The target was an anti-sigma factor antagonist from Thermomonospora: MESDRVRVSHRRVSDVTVIRIAGELDVDAVDEVTAAIDRARRSDDDRLVFDLGGLEFLDNMGLRALIAAWKHARAHGGAVHLAALRPNVRWVLDVTQLNAYLPIHADVEDAVRAATAASADAPAEAEWDET

The starting binder was a nanobody: QVQLVESGGGLVQAGGSLRLSCAASGFTEMIFGAYWYRQAPGKEREWVAAIHLLIDVTEYADSVKGRFTISRDNAKNTVYLQMNSLKPEDTAVYYCYVKSYGDYWGQGTQVTVSA

The predicted pose of the binder on its target:
């Protein structure tokens, strides 16, 4: 049982980079997954969809890879969307309340559609202007 | 055992300031978020401020924006609410709420703002 039982791949779909993560994402995999995300990103403002349909295990240490991707996107005007979460992985996002900040979709097609639409008509952050 | 110990409440004149503290102890799991709520007599409990500890995002109710600041000291495992420019309408029992794998509430601390 090796620390490299996580598998990461990516593909382009329209203006969105889809990153598939499969296997187990825990402390042993965080650096490898983070590096793979960085290699997949076309630009600092890229829109990322994570296909997590093959992700069997996620703990709070492994979650750091997704948080880092979200922070990078926020800092550069990009986006992160999650798709196809298994119930145990979904529970981690729900209990940590990251579901309020990382949009979760039933499947990759919905996530890609949302990532493309958000770039086209996302309002200026009006609540920022009101504070 | 898990404990949330609130302090810093009291009586203050309008325009004054108070700093509430919520010290968390006995948590063996990661803490994901910290929140302040308040409940005035005869009213429902209302959310005041939040900090998401994994992503460092803070949020505030409109009624307190610009006057209140939520912060944390990770070394002390403590969350603060700095309350400036206090108004009589801020009079309430203030509750600390911490989200981990469970939901944890403090006992509340009274803040009274006199005219």
């Amino acid at each position: 049982m090796e620390s490299d039982r996580v598998r990461v791949s990516h593909r382009r779909v329209s203006d969105v980079t889809v990153i598939r993560i499969a296997g187990e994402l825990d402390v042993d995999a965080v650096d490898e997954v983070t590096a793979a995300i960085d290699r997949a990103r076309r630009s600092d403002d890229d829109r990322l969809v994570f296909d997590l349909g093959g992700l069997e295990f996620l703990d709070n240490m492994g979650l750091r890879a997704l948080i880092a991707a979200w922070k990078h996107a926020r800092a550069h005007g990009g986006a992160v969307h999650l798709a196809a979460l298994r119930p145990n992985v979904r529970w981690v996002l729900d209990v940590t309340q990251l579901n309020a900040y990382l949009p979760i979709h039933a499947d990759v097609e919905d996530a890609v559609r949302a990532a493309t639409a958000a770039s086209a008509d996302a309002p200026a952050e009006a609540e920022w202007d009101e504070t | 055992q898990v404990q949330l110990v609130e302090s810093g409440g009291g009586l203050v004149q309008a325009g004054g300031s108070l700093r509430l503290s919520c010290a968390a102890s006995g948590f063996t799991e990661m803490i994901f978020g910290a929140y302040w709520y308040r409940q005035a007599p005869g009213k429902e409990r209302e959310w005041v401020a939040a900090i998401h500890l994994l992503i460092d995002v803070t949020e505030y109710a409109d009624s307190v924006k610009g006057r209140f600041t939520i912060s944390r000291d990770n070394a002390k495992n403590t969350v603060y609410l700095q309350m400036n420019s206090l108004k009589p309408e801020d009079t309430a029992v203030y509750y600390c709420y911490v989200k981990s794998y469970g939901d944890y509430w403090g006992q509340g601390t009274q803040v009274t703002v006199s005219a």

The site comprised the target's helical residues L63, I67, W70, K71, R74, W91, V95, T96, L98 and Y101, and its loop residues N60 and Q97. Numbering is sequential along each chain, and both chains have a Y101. All structures and effects here were computed, and no binding was measured. Each mutant was built on the baseline, the best design so far, and compared with it.

According to the model, K99→I in the binder's CDR3 likely diminished binding. Lysine had lain against target V95 and Q97. With the shorter, branched isoleucine, the complex could not be placed reliably, so lysine stayed.

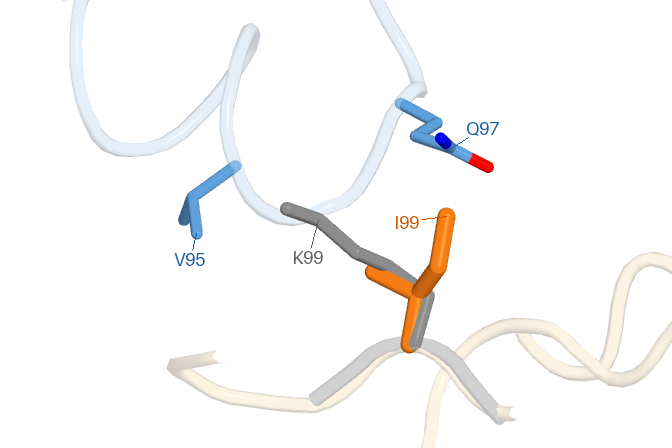
K99→I near target V95 and Q97, overlaid on the earlier pose, with the old side chain gray, the new orange and the target blue. Dashes in these pictures mark polar contacts in a single prediction; the text goes by what most predictions agree on, which may be fewer bonds.

Consider M30→L in CDR1 with H52→F in CDR2. The pair was predicted to hurt binding. Binder M30 had touched target N60, while binder H52 hydrogen-bonded to the backbone of target T96. Phenylalanine cannot make that bond, but with two substitutions and an uncertain pose, the cause remained open.

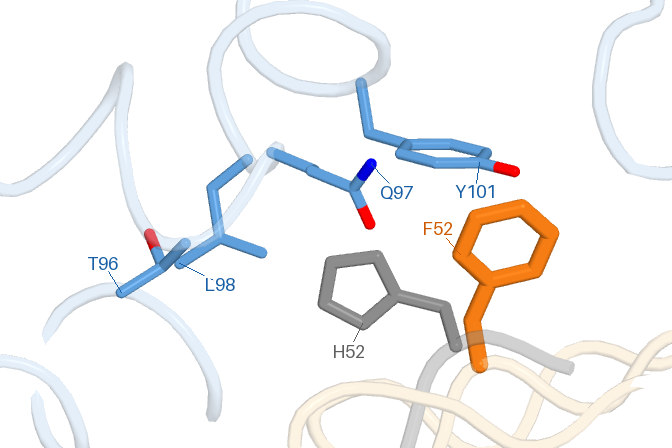
H52→F beside target T96, Q97, L98 and Y101.

Between the baseline and the mutant with Y35→H in CDR1 and L54→M in CDR2, the better predicted binder was the mutant. Histidine only grazed target Q97, where tyrosine had made a hydrogen bond, and binder D56 lost its salt bridge to target K71. The longer, flexible methionine, however, added target L63 to leucine's contacts with I67 and T96. That reach may have helped, though neither substitution was tested alone. Both were carried forward.

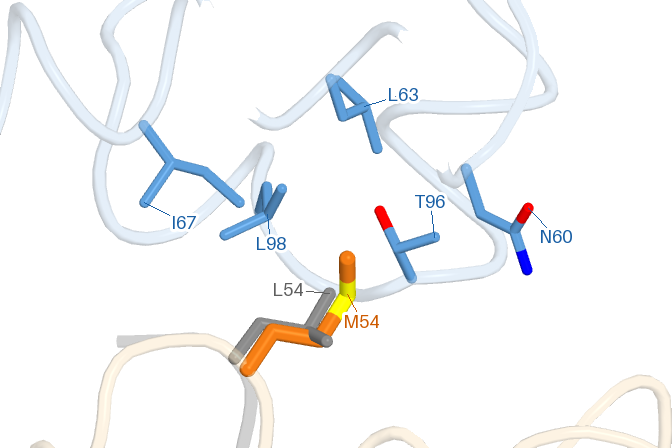
L54→M among target N60, L63, I67, T96 and L98.

By the model's account, M30→P likely enhanced binding, and it joined the baseline. Both side chains merely brushed target N60, so contacts did not explain the gain. Proline restricts the backbone and may have steadied CDR1.

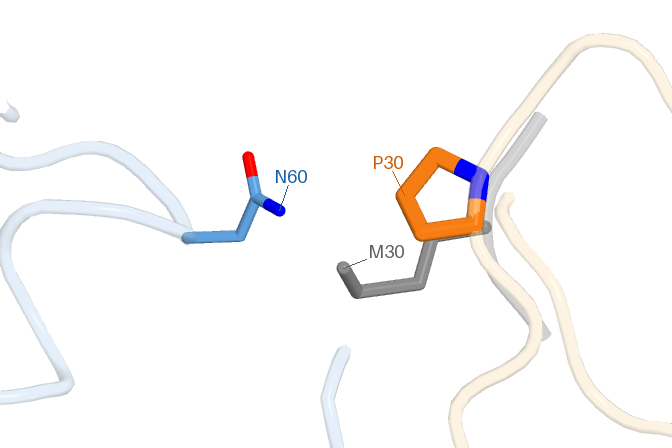
M30→P near target N60.

Take D56→E in CDR2 with K99→I. Predicted binding stayed about the same. The longer glutamate restored the salt bridge to target K71, and isoleucine met target T96 and Q97 instead of V95 and Q97, while binder H52 lost touch with Q97. These shifts may have cancelled out, and neither substitution was kept.

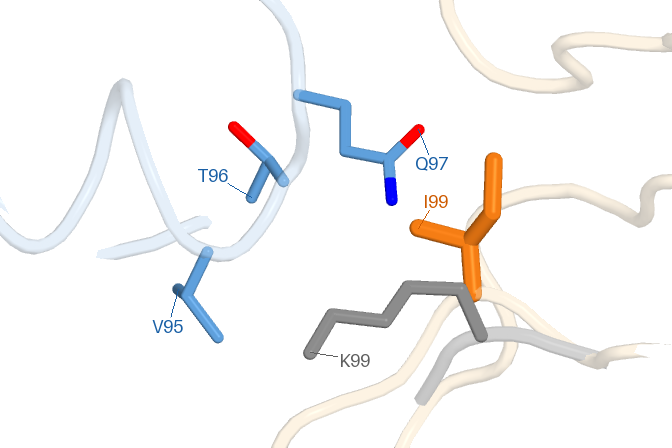
K99→I beside target V95, T96 and Q97.

Of the baseline and the I55→V mutant in CDR2, the baseline was expected to bind better. Valine, one carbon smaller, still met target I67, W70 and Y101 but no longer reached L98. That lost hydrophobic contact may have mattered in this background.

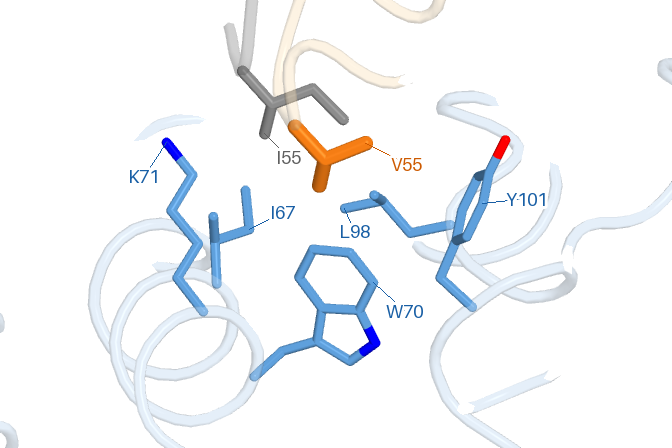
I55→V among target I67, W70, K71, L98 and Y101.

The model suggested that P30→L greatly diminished binding. Leucine rested on target N60, which proline had hardly reached, so closer contact did not mean a better design. The result fitted the idea that proline's value lay in shaping the loop.

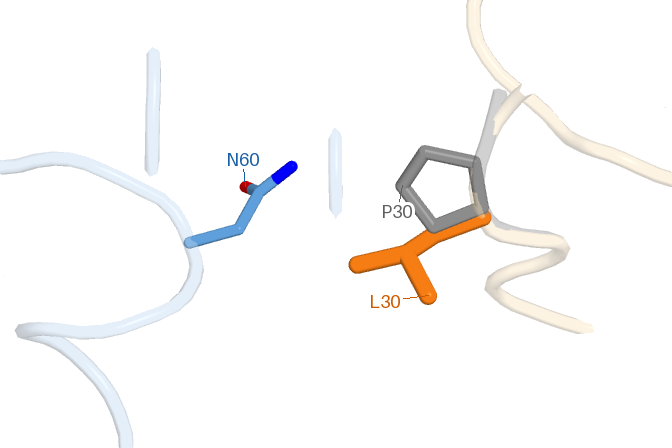
P30→L near target N60.

Now consider H52→P. It badly hurt predicted binding. Histidine had bonded to the target's T96 backbone and nestled against its Q97, L98 and Y101. Proline kept only the Y101 contact, although binder M54 gained one with target N60. Like phenylalanine, proline offers no hydrogen-bond donor, which suggested that this bond was an anchor.

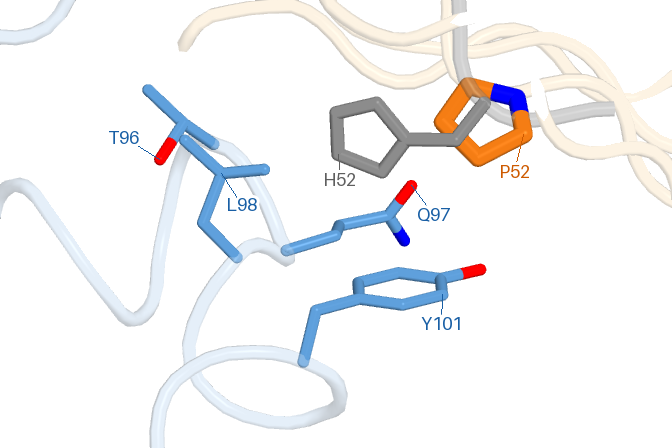
H52→P beside target T96, Q97, L98 and Y101.

Between the baseline and the mutant with K99→R and Y101→S in CDR3, the baseline was by far the better predicted binder. The binder's tyrosine had hydrogen-bonded to target N60 and covered W91 and V95, a span too great for serine. Arginine kept lysine's charge but added bulk where it had met target V95 and Q97. No dependable pose emerged, and either substitution could have been responsible.

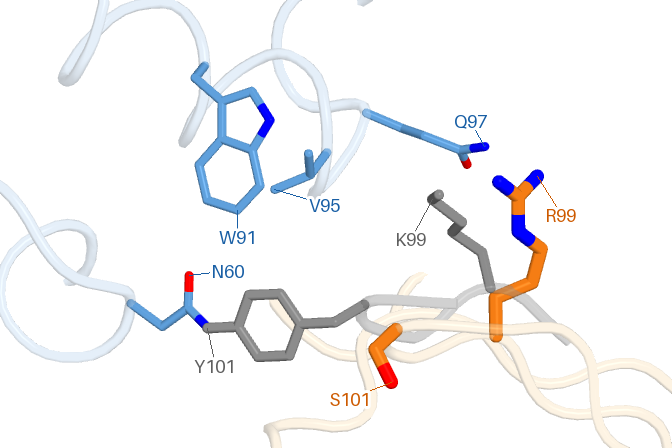
K99→R and Y101→S near target N60, W91, V95 and Q97.

In the model, I55→V together with K99→I likely enhanced binding, and the pair entered the baseline. Valine again gave up target L98, and isoleucine again traded target V95 for T96, but this time binder D56 regained its salt bridge to target K71. Each substitution had been unfavorable alone, although K99→I was tested alone only in the starting design. Perhaps the two smaller side chains together let the binder settle differently.

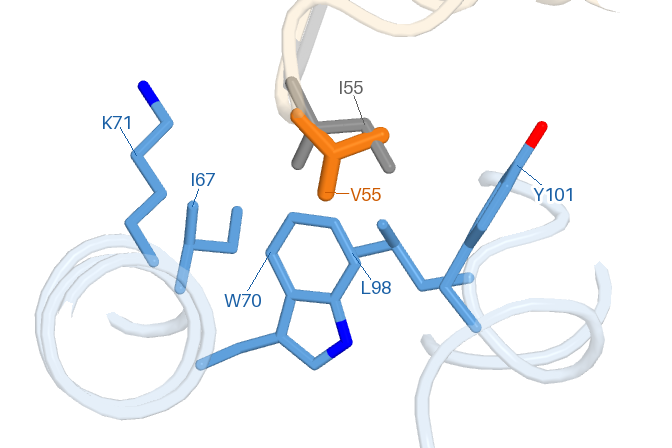
I55→V among target I67, W70, K71, L98 and Y101.

Turn to F32→L in CDR1 with I99→L. This combination was computed to hurt binding severely. Binder F32 had lain against target N60 and T96, and binder I99 against T96 and Q97. The leucines preserved hydrophobicity but removed a ring and moved a branch point. Shape probably mattered, though the unresolved pose could not show at which position.

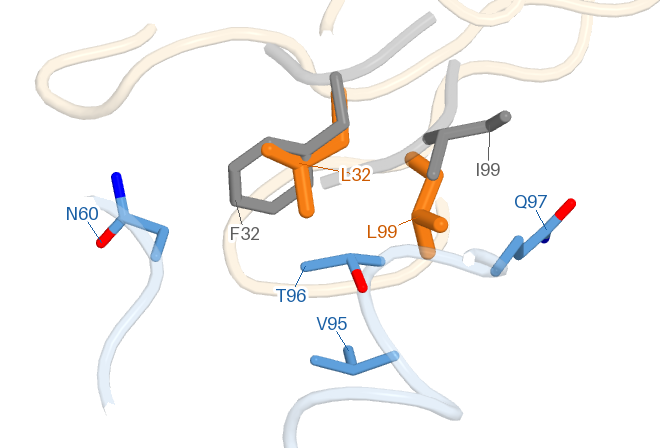
F32→L and I99→L near target N60, V95, T96 and Q97, overlaid on the earlier pose.

Of the baseline and the V55→L mutant, the baseline was predicted to bind far better. Leucine kept target I67, W70 and Y101 and reached L98, but binder M54 lost L98 and binder I99 lost target T96. Isoleucine had been accommodated here earlier, so leucine's different branching may have displaced its neighbors.

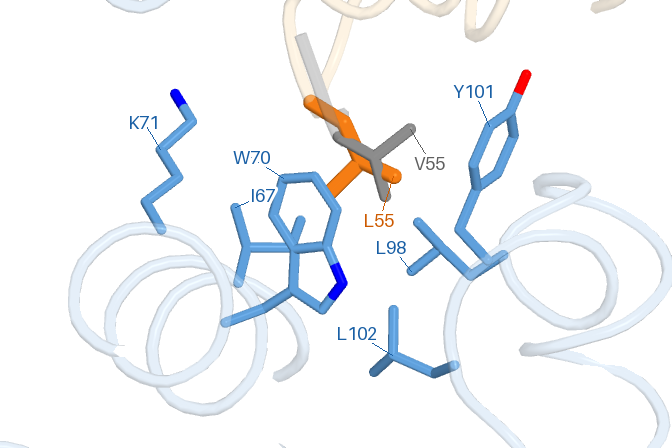
V55→L among target I67, W70, K71, L98, Y101 and L102, with the old binder overlaid on the new pose.

Judging by the model, S100→N with Y101→R in CDR3 likely diminished binding sharply. Serine had only skimmed target V95. Arginine put a flexible, charged chain where the binder's ring had covered target W91 and V95. That seemed the likelier problem, but the pose was uncertain and the substitutions were not separated.

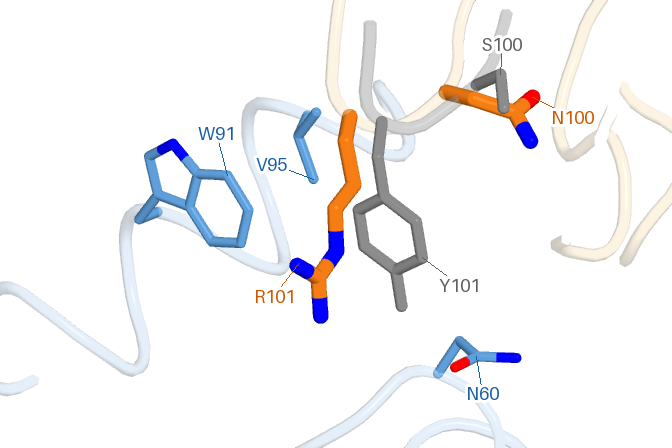
S100→N and Y101→R near target N60, W91 and V95, overlaid on the earlier pose.

Consider E59→L in CDR2 with I99→F. Together they hurt predicted binding a great deal, leaving no clear binding geometry. Leucine could not replace glutamate's hydrogen bond to target Y101, and phenylalanine may have crowded target T96 and Q97, where isoleucine had fitted. Either could explain the loss.

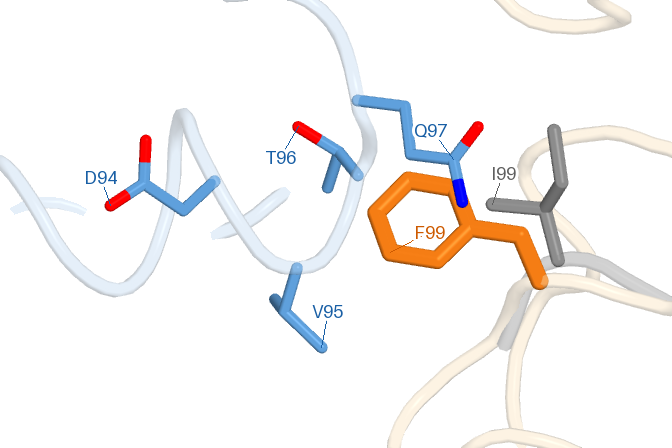
I99→F near target D94, V95, T96 and Q97, overlaid on the earlier pose.

Between the baseline and the binder's Y101→N mutant, the prediction strongly favored the baseline. Asparagine can hydrogen-bond, but it lacks the length and aromatic face with which tyrosine joined target N60 to W91 and V95. The model found no convincing pose, and this single substitution pointed directly to the tyrosine's importance.

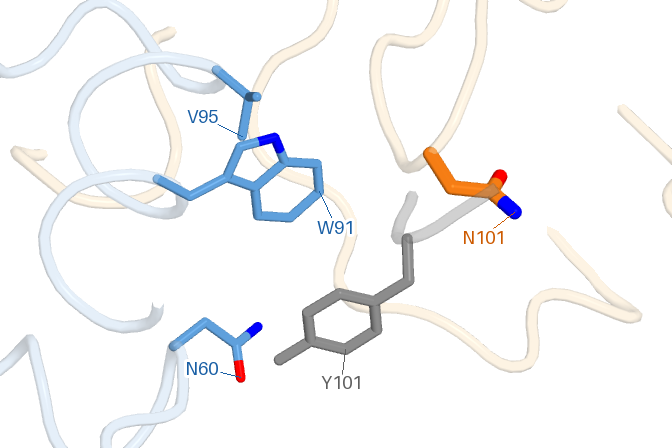
Binder Y101→N near target N60, W91 and V95.

The model indicated that H35→Y with V57→I in CDR2 likely weakened binding greatly. Binder H35 by now hydrogen-bonded to target Q97, and binder V57 leaned on target Y101. Both replacements were larger, and the mutant could not be positioned with confidence. Tyrosine had bonded to Q97 in the starting design, so any crowding presumably came from isoleucine or the changed surroundings.

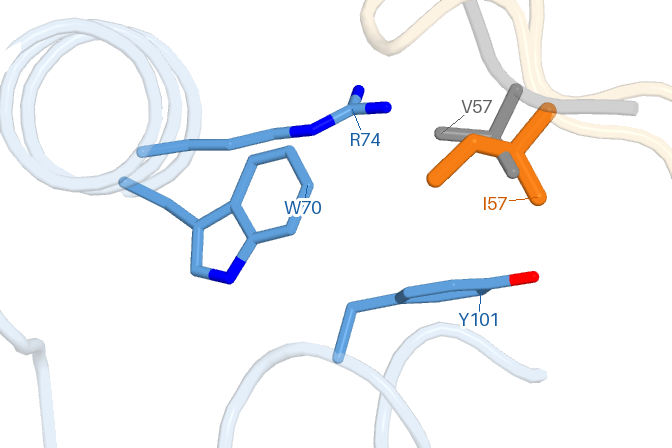
V57→I near target W70, R74 and Y101.

Take D56→K with the binder's Y101→F. The pair was expected to hurt binding heavily. Lysine replaced the salt bridge partner of target K71 with a like charge. Phenylalanine kept a ring for target W91 and V95 but lacked the hydroxyl for N60. Both were plausible causes, and no trustworthy pose distinguished them.

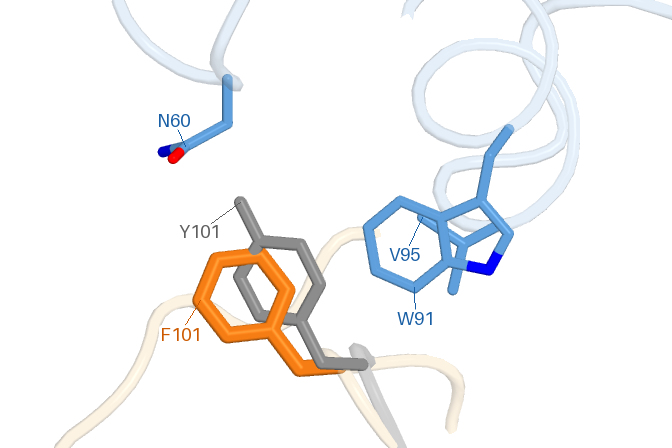
Binder Y101→F near target N60, W91 and V95, overlaid on the earlier pose.

The best design carried M30→P, Y35→H, L54→M, I55→V and K99→I. It was predicted to bind far better than the starting nanobody, with moderate confidence in its interface.

Its sequence was: QVQLVESGGGLVQAGGSLRLSCAASGFTEPIFGAHWYRQAPGKEREWVAAIHLMVDVTEYADSVKGRFTISRDNAKNTVYLQMNSLKPEDTAVYYCYVISYGDYWGQGTQVTVSA

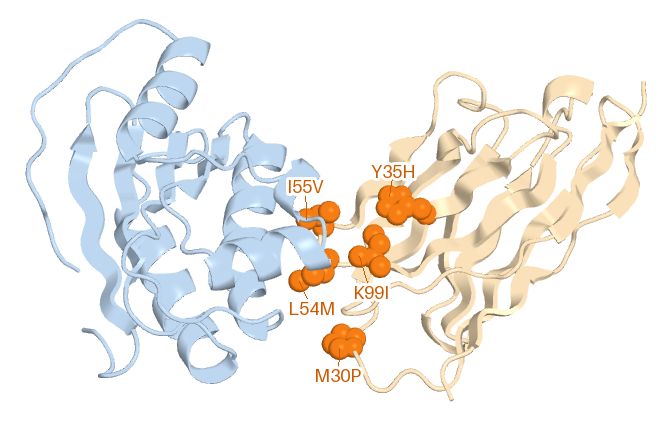
The final complex, with the target pale blue, the binder pale orange and the substituted side chains as orange spheres.

Overall, the predictions favored closely fitted hydrophobic side chains surrounded by polar anchors. In CDR2, flexible M54 and compact V55 and V57 covered the target's L63, I67, W70, L98 and Y101. Around the target's T96 and Q97, the favored binder residues were aromatic F32 and branched I99, the latter only in company with V55. Proline was preferred at binder position 30, despite making little contact.

The favored anchors were binder H52 to the target's T96 backbone, H35 to target Q97, E59 to target Y101, and acidic D56 to target K71. The binder's own Y101 supplied both a ring for target W91 and V95 and a hydroxyl for N60. The predictions argued against replacing that tyrosine or H52, and against leucine at binder positions 30 and 55. Less certainly, since these substitutions came in pairs, they discouraged a positive charge at 56, a nonpolar residue at 59 and extra bulk at 57 or 99.